Varying a nanobody against a YdhG-like protein from Sorangium

Our target was a YdhG-like domain-containing protein from Sorangium, possibly a single domain of the full protein. The site in question was made mostly of strands and loops, with a patch of aromatic side chains and several charged residues around it.

Here is the target sequence: MSEDPAVAALLSEYPPAAQQLTLRVRKLLLRIIPDVHEHVFPGWRIISFRMGDAQKHQICWLAPQRFGVNLGFEHGAELPDPGGLLTGDAKRARNVHIRSAKDVDVAKIAALVAAAVELRRDR

And here is the nanobody we started from: QVQLVESGGGLVQPGGSLRLSCAASGFAFDDEDIELIGWFRQAPGQGLEAVAAISDAFGRIYYADSVKGRFTISRDNSKNTLYLQMNSLRAEDTAVYYCAASEGPRDPYSPDYDYWGQGTLVTVSS

The two are predicted to dock like this:
């Protein structure tokens, strides 16, 4: 169980497998995003991750699902995606659909996150 | 000179349908700095209630439990207009409906959006 009460409250609404996948990816994100700030938005049902104290833009978020978790990128349309992980056709946002432990490809996820971090720094 | 102008309110019988529009000027709904756009309502003698919202930043849509399956939020960026399609209307949907937008990230139900319209009245009555 997460030590953050807001994260625990959000995840409590989902099956255990979805909780475990979400926490697994969350742990990775907390380690690899520089100066990471985590915030739960209960109304959107997400855990948001931003770098530094910029308030308007996130690096990524986790959205638990009944059968997994989605890892979203606010500016995902601008990210290089050689592994083909990103889905969606929104103007800016994209998602990685994680449905099992097998989908937690640490190297590919870390590469997307690093690209998102670098995109933020170039601004 | 940011403006949000709602239209499409009126009197409708229970079970009926209505489509609200919100035209924006002075900013674009699809602007990178706009995190949220949505609809609130206030029934007589009641507090402000979030009805529906779109977040481009999170790629998500919110609906209040009381309207799920009956209301649909949408937008047309080419016309810079937000819509609320309201079907299967009930007496408890009677309210002034407000269009709102926010630059900062917030929960969809937070009343602290940055920009607000003046509202359009919807009355659901026999």
């Amino acid at each position: 169980m997460s030590e953050d009460p807001a994260v625990a409250a959000l995840l409590s609404e989902y099956p255990p497998a979805a909780q475990q996948l979400t926490l697994r990816v969350r742990k990775l994100l907390l380690r690899i995003i520089p100066d990471v700030h985590e915030h739960v938005f209960p109304g959107w049902r997400i855990i948001s991750f931003r770098m530094g104290d910029a308030q308007k833009h996130q690096i990524c978020w986790l959205a638990p699902q009944r059968f997994g978790v989605n890892l979203g990128f606010e500016h995902g349309a601008e990210l290089p995606d050689p592994g083909g992980l990103l889905t969606g056709d929104a103007k800016r946002a994209r998602n990685v659909h994680i449905r099992s432990a097998k989908d937690v490809d640490v190297a590919k996820i870390a590469a997307l996150v690093a690209a998102a971090v670098e995109l933020r720094r170039d601004r | 000179q940011v403006q949000l102008v709602e239209s499409g309110g009126g009197l409708v019988q229970p079970g009926g349908s209505l489509r609200l529009s919100c035209a924006a000027s002075g900013f674009a709904f699809d602007d990178e700095d706009i995190e949220l756009i949505g609809w609130f309502r206030q029934a007589p003698g009641q507090g402000l209630e979030a009805v529906a919202a779109i977040s481009d930043a999170f790629g998500r849509i919110y609906y209040a439990d009381s309207v799920k399956g009956r209301f649909t939020i949408s937008r047309d960026n080419s016309k810079n207009t937000l819509y609320l399609q309201m079907n299967s209307l009930r007496a408890e949907d009677t309210a002034v409906y407000y269009c709102a937008a926010s630059e900062g990230p917030r929960d969809p139900y937070s009343p602290d959006y940055d920009y607000w319209g003046q509202g359009t009245l919807v009355t659901v009555s026999s």

Residues are numbered sequentially along each chain, without an antibody numbering scheme. Every structure and every change in binding I describe was computed, and none was measured.

In the starting model, all three of the binder's recognition loops, CDR1, CDR2 and CDR3, met at the target's Trp44. The binder's Phe58 lay against that tryptophan and against the target's Phe41, Ile46, Gln58 and Trp61. Its Asp30, Glu32 and Asp56 formed salt bridges with the target's Lys91, Arg123 and Arg92, respectively. Each step was made on the best design so far, which I'll call the reference, and was judged against it.

Step 1. For the variant with E35K, R60S and I61V, the interface was predicted to bind worse. In the binder's CDR2, Arg60 had rested on the target's Trp44 and hydrogen-bonded to its backbone, while Ile61 only grazed that residue. Glu35, in CDR1, had sat near the like charge of the target's Glu74. The variant could not be placed reliably, so I can't describe its contacts. Serine was plausibly too short to do the arginine's job, but three mutations came together. The starting design remained the reference.

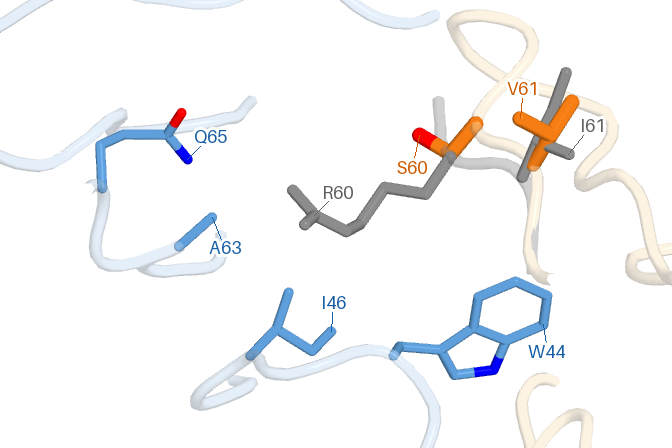
R60S and I61V, laid onto the reference pose, with old side chains in gray, new ones in orange and the target's Trp44, Ile46, Ala63 and Gln65 in blue. Dashes in these pictures mark polar contacts in a single prediction; only those that persist from model to model count as bonds in the text.

Step 2. With D30Y, predicted binding stayed about the same relative to the reference. The binder's Asp30, in CDR1, had formed a salt bridge with the target's Lys91, whereas the tyrosine only brushed Lys91 and Arg92. That suggests the bridge was worth little, as is common for charge pairs that compete with water. The mutation was not kept.

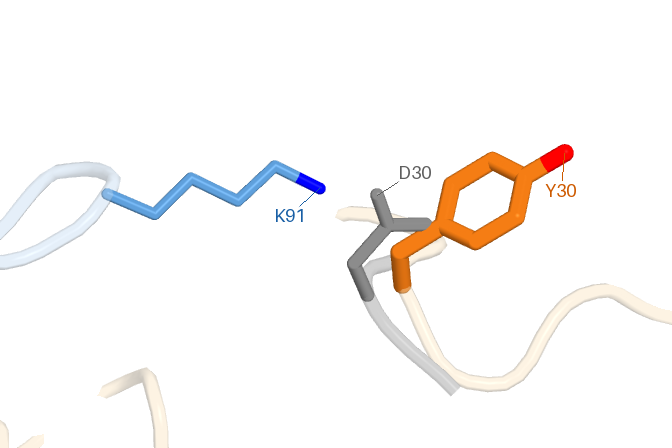
D30Y beside the target's Lys91.

Step 3. On this prediction, R60F, Y62L and D107M together made binding far weaker. The binder's Arg60 and Tyr62 had both leaned on the target's Trp44. Asp107, in CDR3, had touched the target's Phe41 and hydrogen-bonded to the backbone of Gly43. No trustworthy pose emerged for the variant. Phenylalanine and methionine side chains cannot replace the hydrogen bonds made from positions 60 and 107, so the binder may have lost its hold on this target loop. The reference stood.

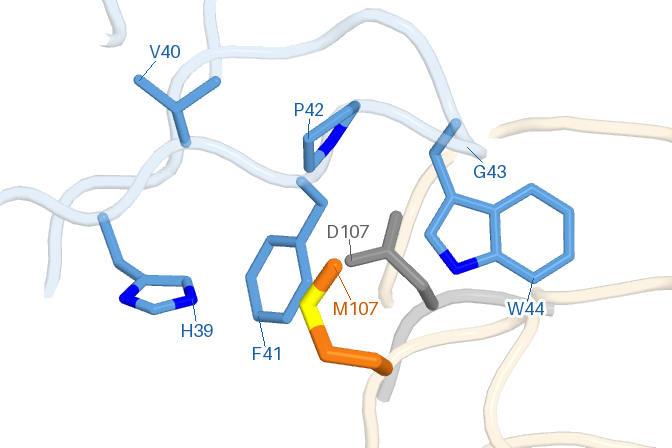
D107M, overlaid on the reference pose, with the target's residues from His39 to Trp44.

Step 4. The variant carrying E32Y, I34Q and F58Y was predicted to bind far worse. In CDR1, Glu32 had contacted the target's His75 and paired with Arg123, while Ile34 hardly reached the target's Arg92. Phe58, in CDR2, had been nestled among the target's aromatic residues. Again there was no dependable pose to inspect. A hydroxyl pushed into that largely nonpolar patch could have been costly, and so could the missing salt bridge, but the step did not separate them. None of the three was carried forward.

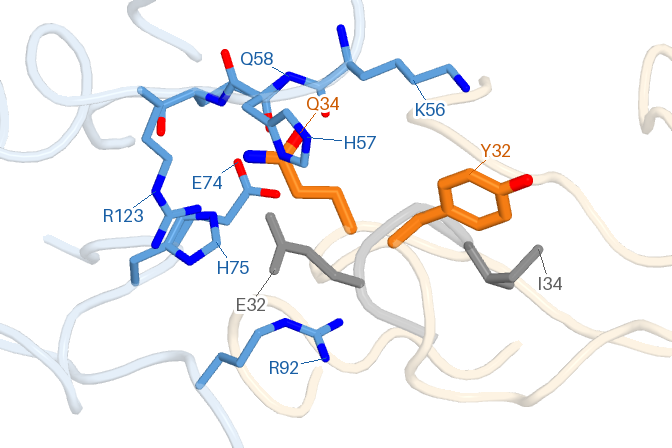
E32Y and I34Q, overlaid on the reference pose, with target residues including Glu74, His75, Arg92 and Arg123.

Step 5. With R106V, modelled binding improved over the reference. This CDR3 residue hydrogen-bonded to the target's Trp44 through its own backbone, and it did so both as arginine and as valine. The contacts therefore don't explain the gain. The Val106 design became the reference.

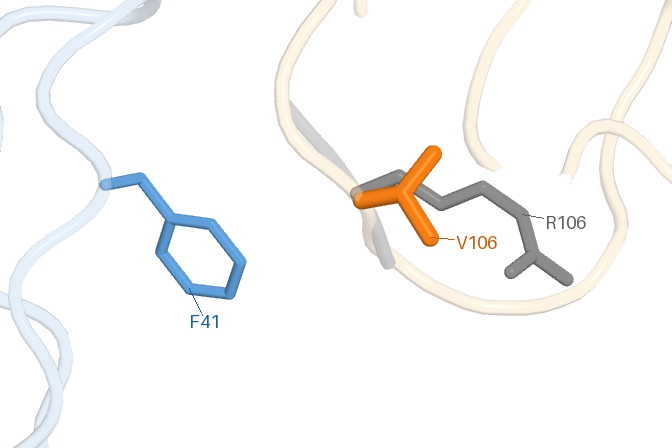
R106V with the target's Phe41.

Step 6. By the computation, E35Y, A53Y and I61F made binding far weaker. The binder's small Ala53, in CDR2, had sat directly against the target's Trp44, which Ile61 only skimmed, and Glu35 had been near the target's Glu74. The variant's placement was too uncertain to read. I would suspect crowding, particularly from a tyrosine where an alanine had fitted, although any of the three new rings could have contributed. The reference was unchanged.

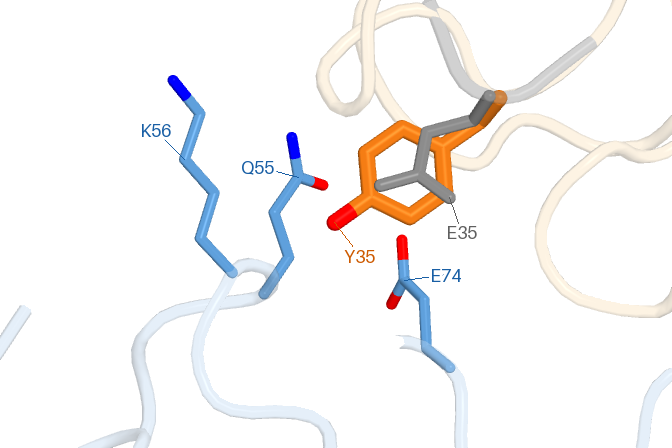
E35Y, overlaid on the reference pose, with the target's Gln55, Lys56 and Glu74.

Step 7. For the D112G variant, the interface was expected to bind about as before. Neither aspartate nor glycine at this CDR3 position kept up any contact with the target, which fits a side chain with little part in the interface. The reference retained Asp112.

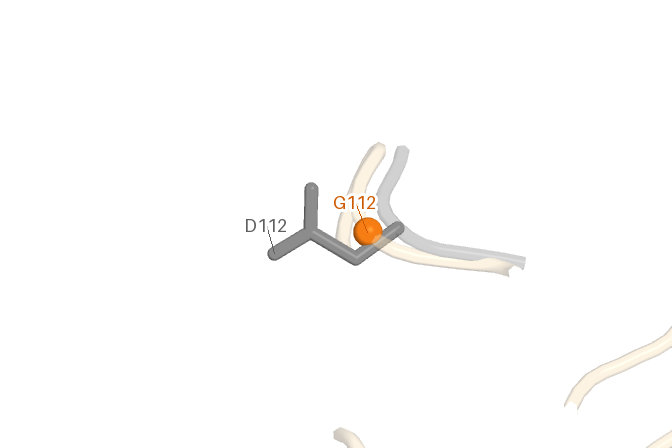
D112G, with no target residue near enough to be drawn.

Step 8. Next came G59D, and relative to the reference, predicted binding improved. The binder's Gly59, in CDR2, had made only glancing contact with the target's Trp61. Aspartate settled against both Trp61 and the target's Ala93, so a short side chain seems to have used space that glycine left empty. Asp59 joined Val106 in the new reference.

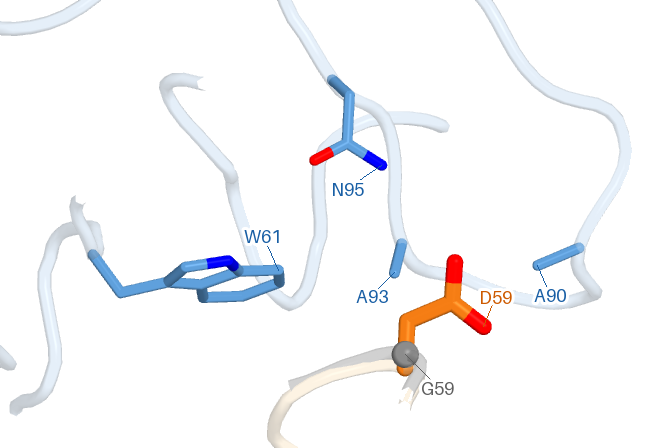
G59D among the target's Trp61, Ala90, Ala93 and Asn95.

Step 9. On this prediction, P105L, V106R and D114T, all in CDR3, made binding stronger. Pro105 had lain against the target's Phe41, and leucine kept that contact while also reaching the target's Gln58. Position 106 returned to arginine with its backbone hydrogen bond intact, and position 114 had no lasting contact in either form. Elsewhere, the binder's Ala57 picked up contact with the target's Glu74. Leucine's reach is a plausible explanation, but it was never tested alone, and the result doesn't show that arginine beat valine. All three mutations were carried forward.

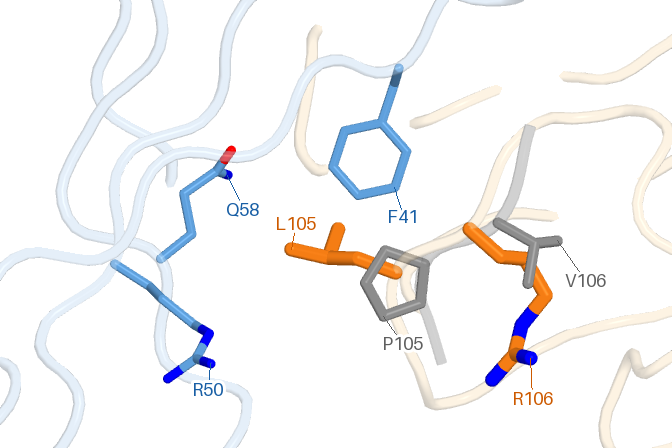
P105L and V106R with the target's Phe41, Arg50 and Gln58.

Step 10. For the variant with E35Y, L36V and D107P, the modelled interface bound far worse. In CDR1, Tyr35 scarcely met the target's Lys56 and Glu74, while Val36 still touched the target's Trp44, as leucine had. Pro107 lost the aspartate's hydrogen bond to the target's Gly43 backbone and only grazed Phe41 and Trp44. The binder's Tyr109 lost its own bond to Gly43 as well. That points to a disturbed CDR3, though the CDR1 mutations may have shared the blame. The variant was dropped.

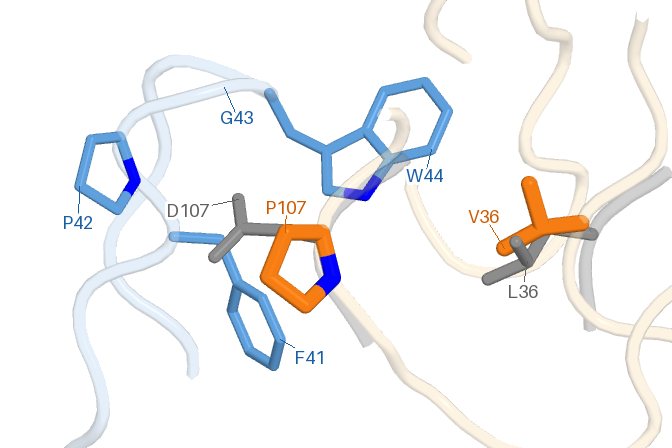
D107P and L36V with the target's Phe41, Pro42, Gly43 and Trp44.

Step 11. With E35K alone, computed binding improved on the reference. The binder's Glu35 had held a negative charge close to the target's Glu74, and lysine turned that likely repulsion into a salt bridge. The backbone of the binder's Ala57 also gained a hydrogen bond to the target's Gln58. You'll remember E35K from the losing combination in step 1, where its companions may have masked a benefit, although the background differed too. Lys35 entered the reference.

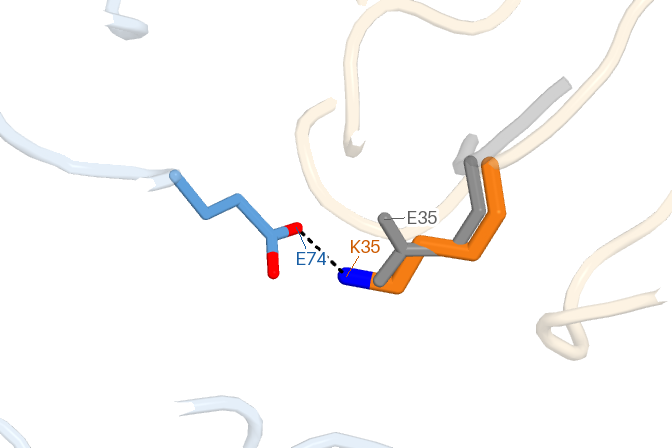
E35K beside the target's Glu74.

Step 12. According to the prediction, R60Y made binding weaker. The binder's Arg60 had lain along the target's Trp44 and Ile46 while hydrogen-bonding to the Trp44 backbone. Tyrosine kept only the packing against Trp44. The binder's Ala53 also came away from that tryptophan, and its Asp59 lost a hydrogen bond it had by then formed with the target's Asn95. Arginine apparently suited this spot because it offered both a long stalk for packing and a tip that donates hydrogen bonds. It stayed in the reference.

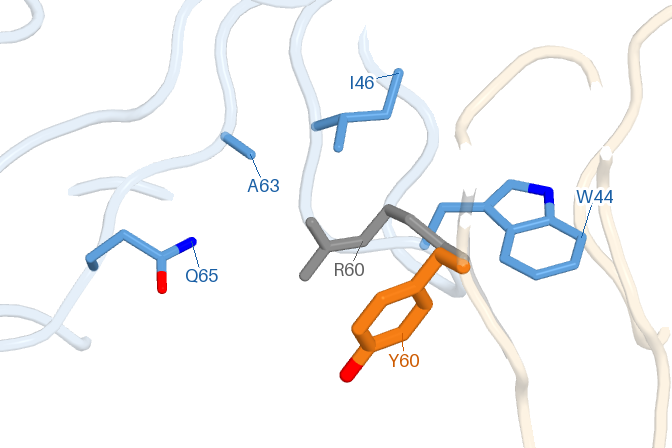
R60Y with the target's Trp44, Ile46, Ala63 and Gln65.

Step 13. The L36E variant was predicted to bind much like the reference. Glutamate preserved leucine's contact with the target's Trp44 and added a hydrogen bond to it, and the binder's Phe58 gained contact with the target's Ser48. Perhaps the cost of taking a carboxylate partly out of water cancelled those gains. Leu36 was retained.

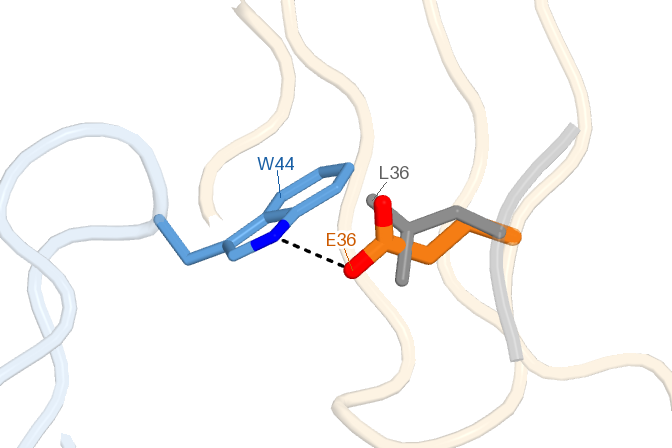
L36E beside the target's Trp44.

Step 14. With S55V, predicted binding deteriorated sharply relative to the reference. Serine and valine at this CDR2 position both touched the target's Trp44, but their neighbours fared differently. The binder's Ala57 lost its backbone hydrogen bond to the target's Gln58, and Asp59 came off the target's Trp61 and Ala93. My reading is that the branched valine needed more room than it had and displaced the loop. The reference kept Ser55.

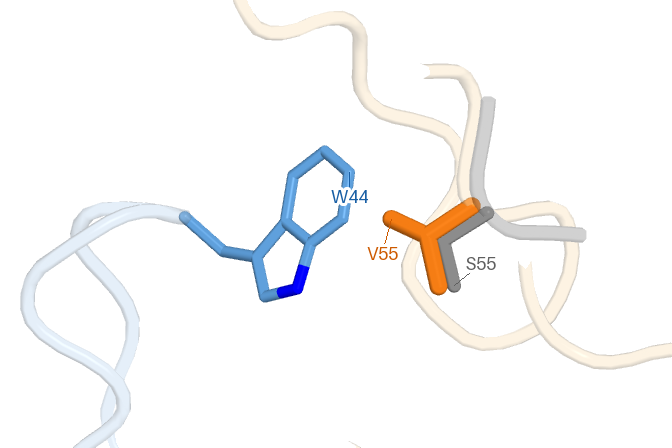
S55V beside the target's Trp44.

Step 15. On this prediction, G104E, D107E and D112G, all in CDR3, made binding stronger. Glu107 kept the aspartate's contact with the target's Phe41 and its hydrogen bond to the Gly43 backbone. Position 104 still only brushed the target's Gln55, and position 112 still had no steady partner. The binder's Asp30 gained packing against the target's Lys91, but Leu105 left the target's Phe41, and Tyr109 lost its hydrogen bond to the target's Gly43. These contacts don't readily explain the improvement. D112G had been neutral alone in step 7, which hints at the glutamates without singling out either. All three were kept.

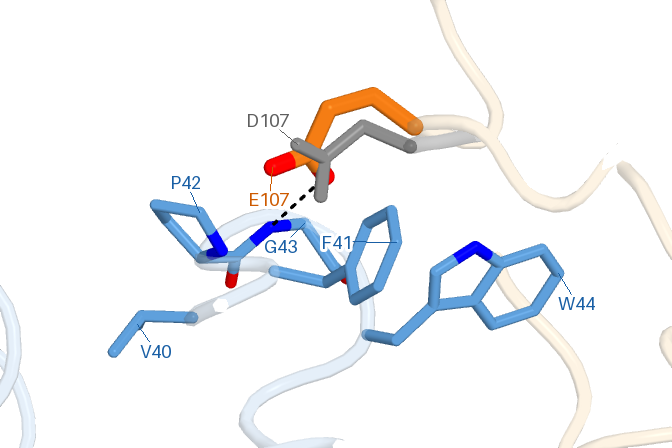
D107E with the target's residues from Val40 to Trp44.

That last reference was the best design overall, with a confidently modelled interface and far better predicted binding than the start. It carried E35K, G59D, G104E, P105L, D107E, D112G and D114T, with position 106 back at its original arginine.

Here is its sequence: QVQLVESGGGLVQPGGSLRLSCAASGFAFDDEDIKLIGWFRQAPGQGLEAVAAISDAFDRIYYADSVKGRFTISRDNSKNTLYLQMNSLRAEDTAVYYCAASEELREPYSPGYTYWGQGTLVTVSS

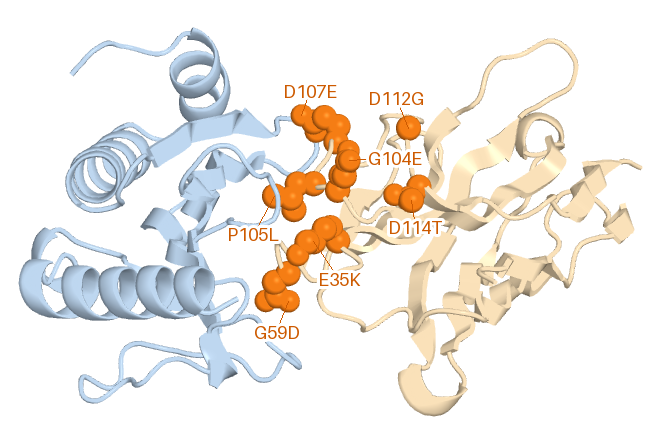
The whole final complex, with the target in pale blue, the binder in pale orange and the side chains that differ from the start as orange spheres.

So what did this target want from a binder? The predictions favored a close fit around its Trp44, supplied by the binder's Leu36, Ala53, Ser55, Phe58, Arg60, Tyr62 and Pro108. The clearest cases were a small serine at 55 and an arginine at 60 that reached the target's backbone. They also favored lysine at binder position 35, opposite the target's Glu74, and aspartate over glycine at 59, against the target's Trp61 and Ala93. Every reference had aspartate or glutamate at 107, bonded to the target's Gly43 backbone. Binder positions 30, 36 and 112 tolerated the single mutations tried there.

The predictions argued against valine at 55 and tyrosine at 60. They also went against combinations that put tyrosine at 35, 53 or 58, replaced Glu32 or Tyr62, or removed the acid at 107, though those mutations were never tested singly. On this evidence, I would preserve the fit around the target's tryptophan and the hydrogen bonds to its loop, and match the charges nearby.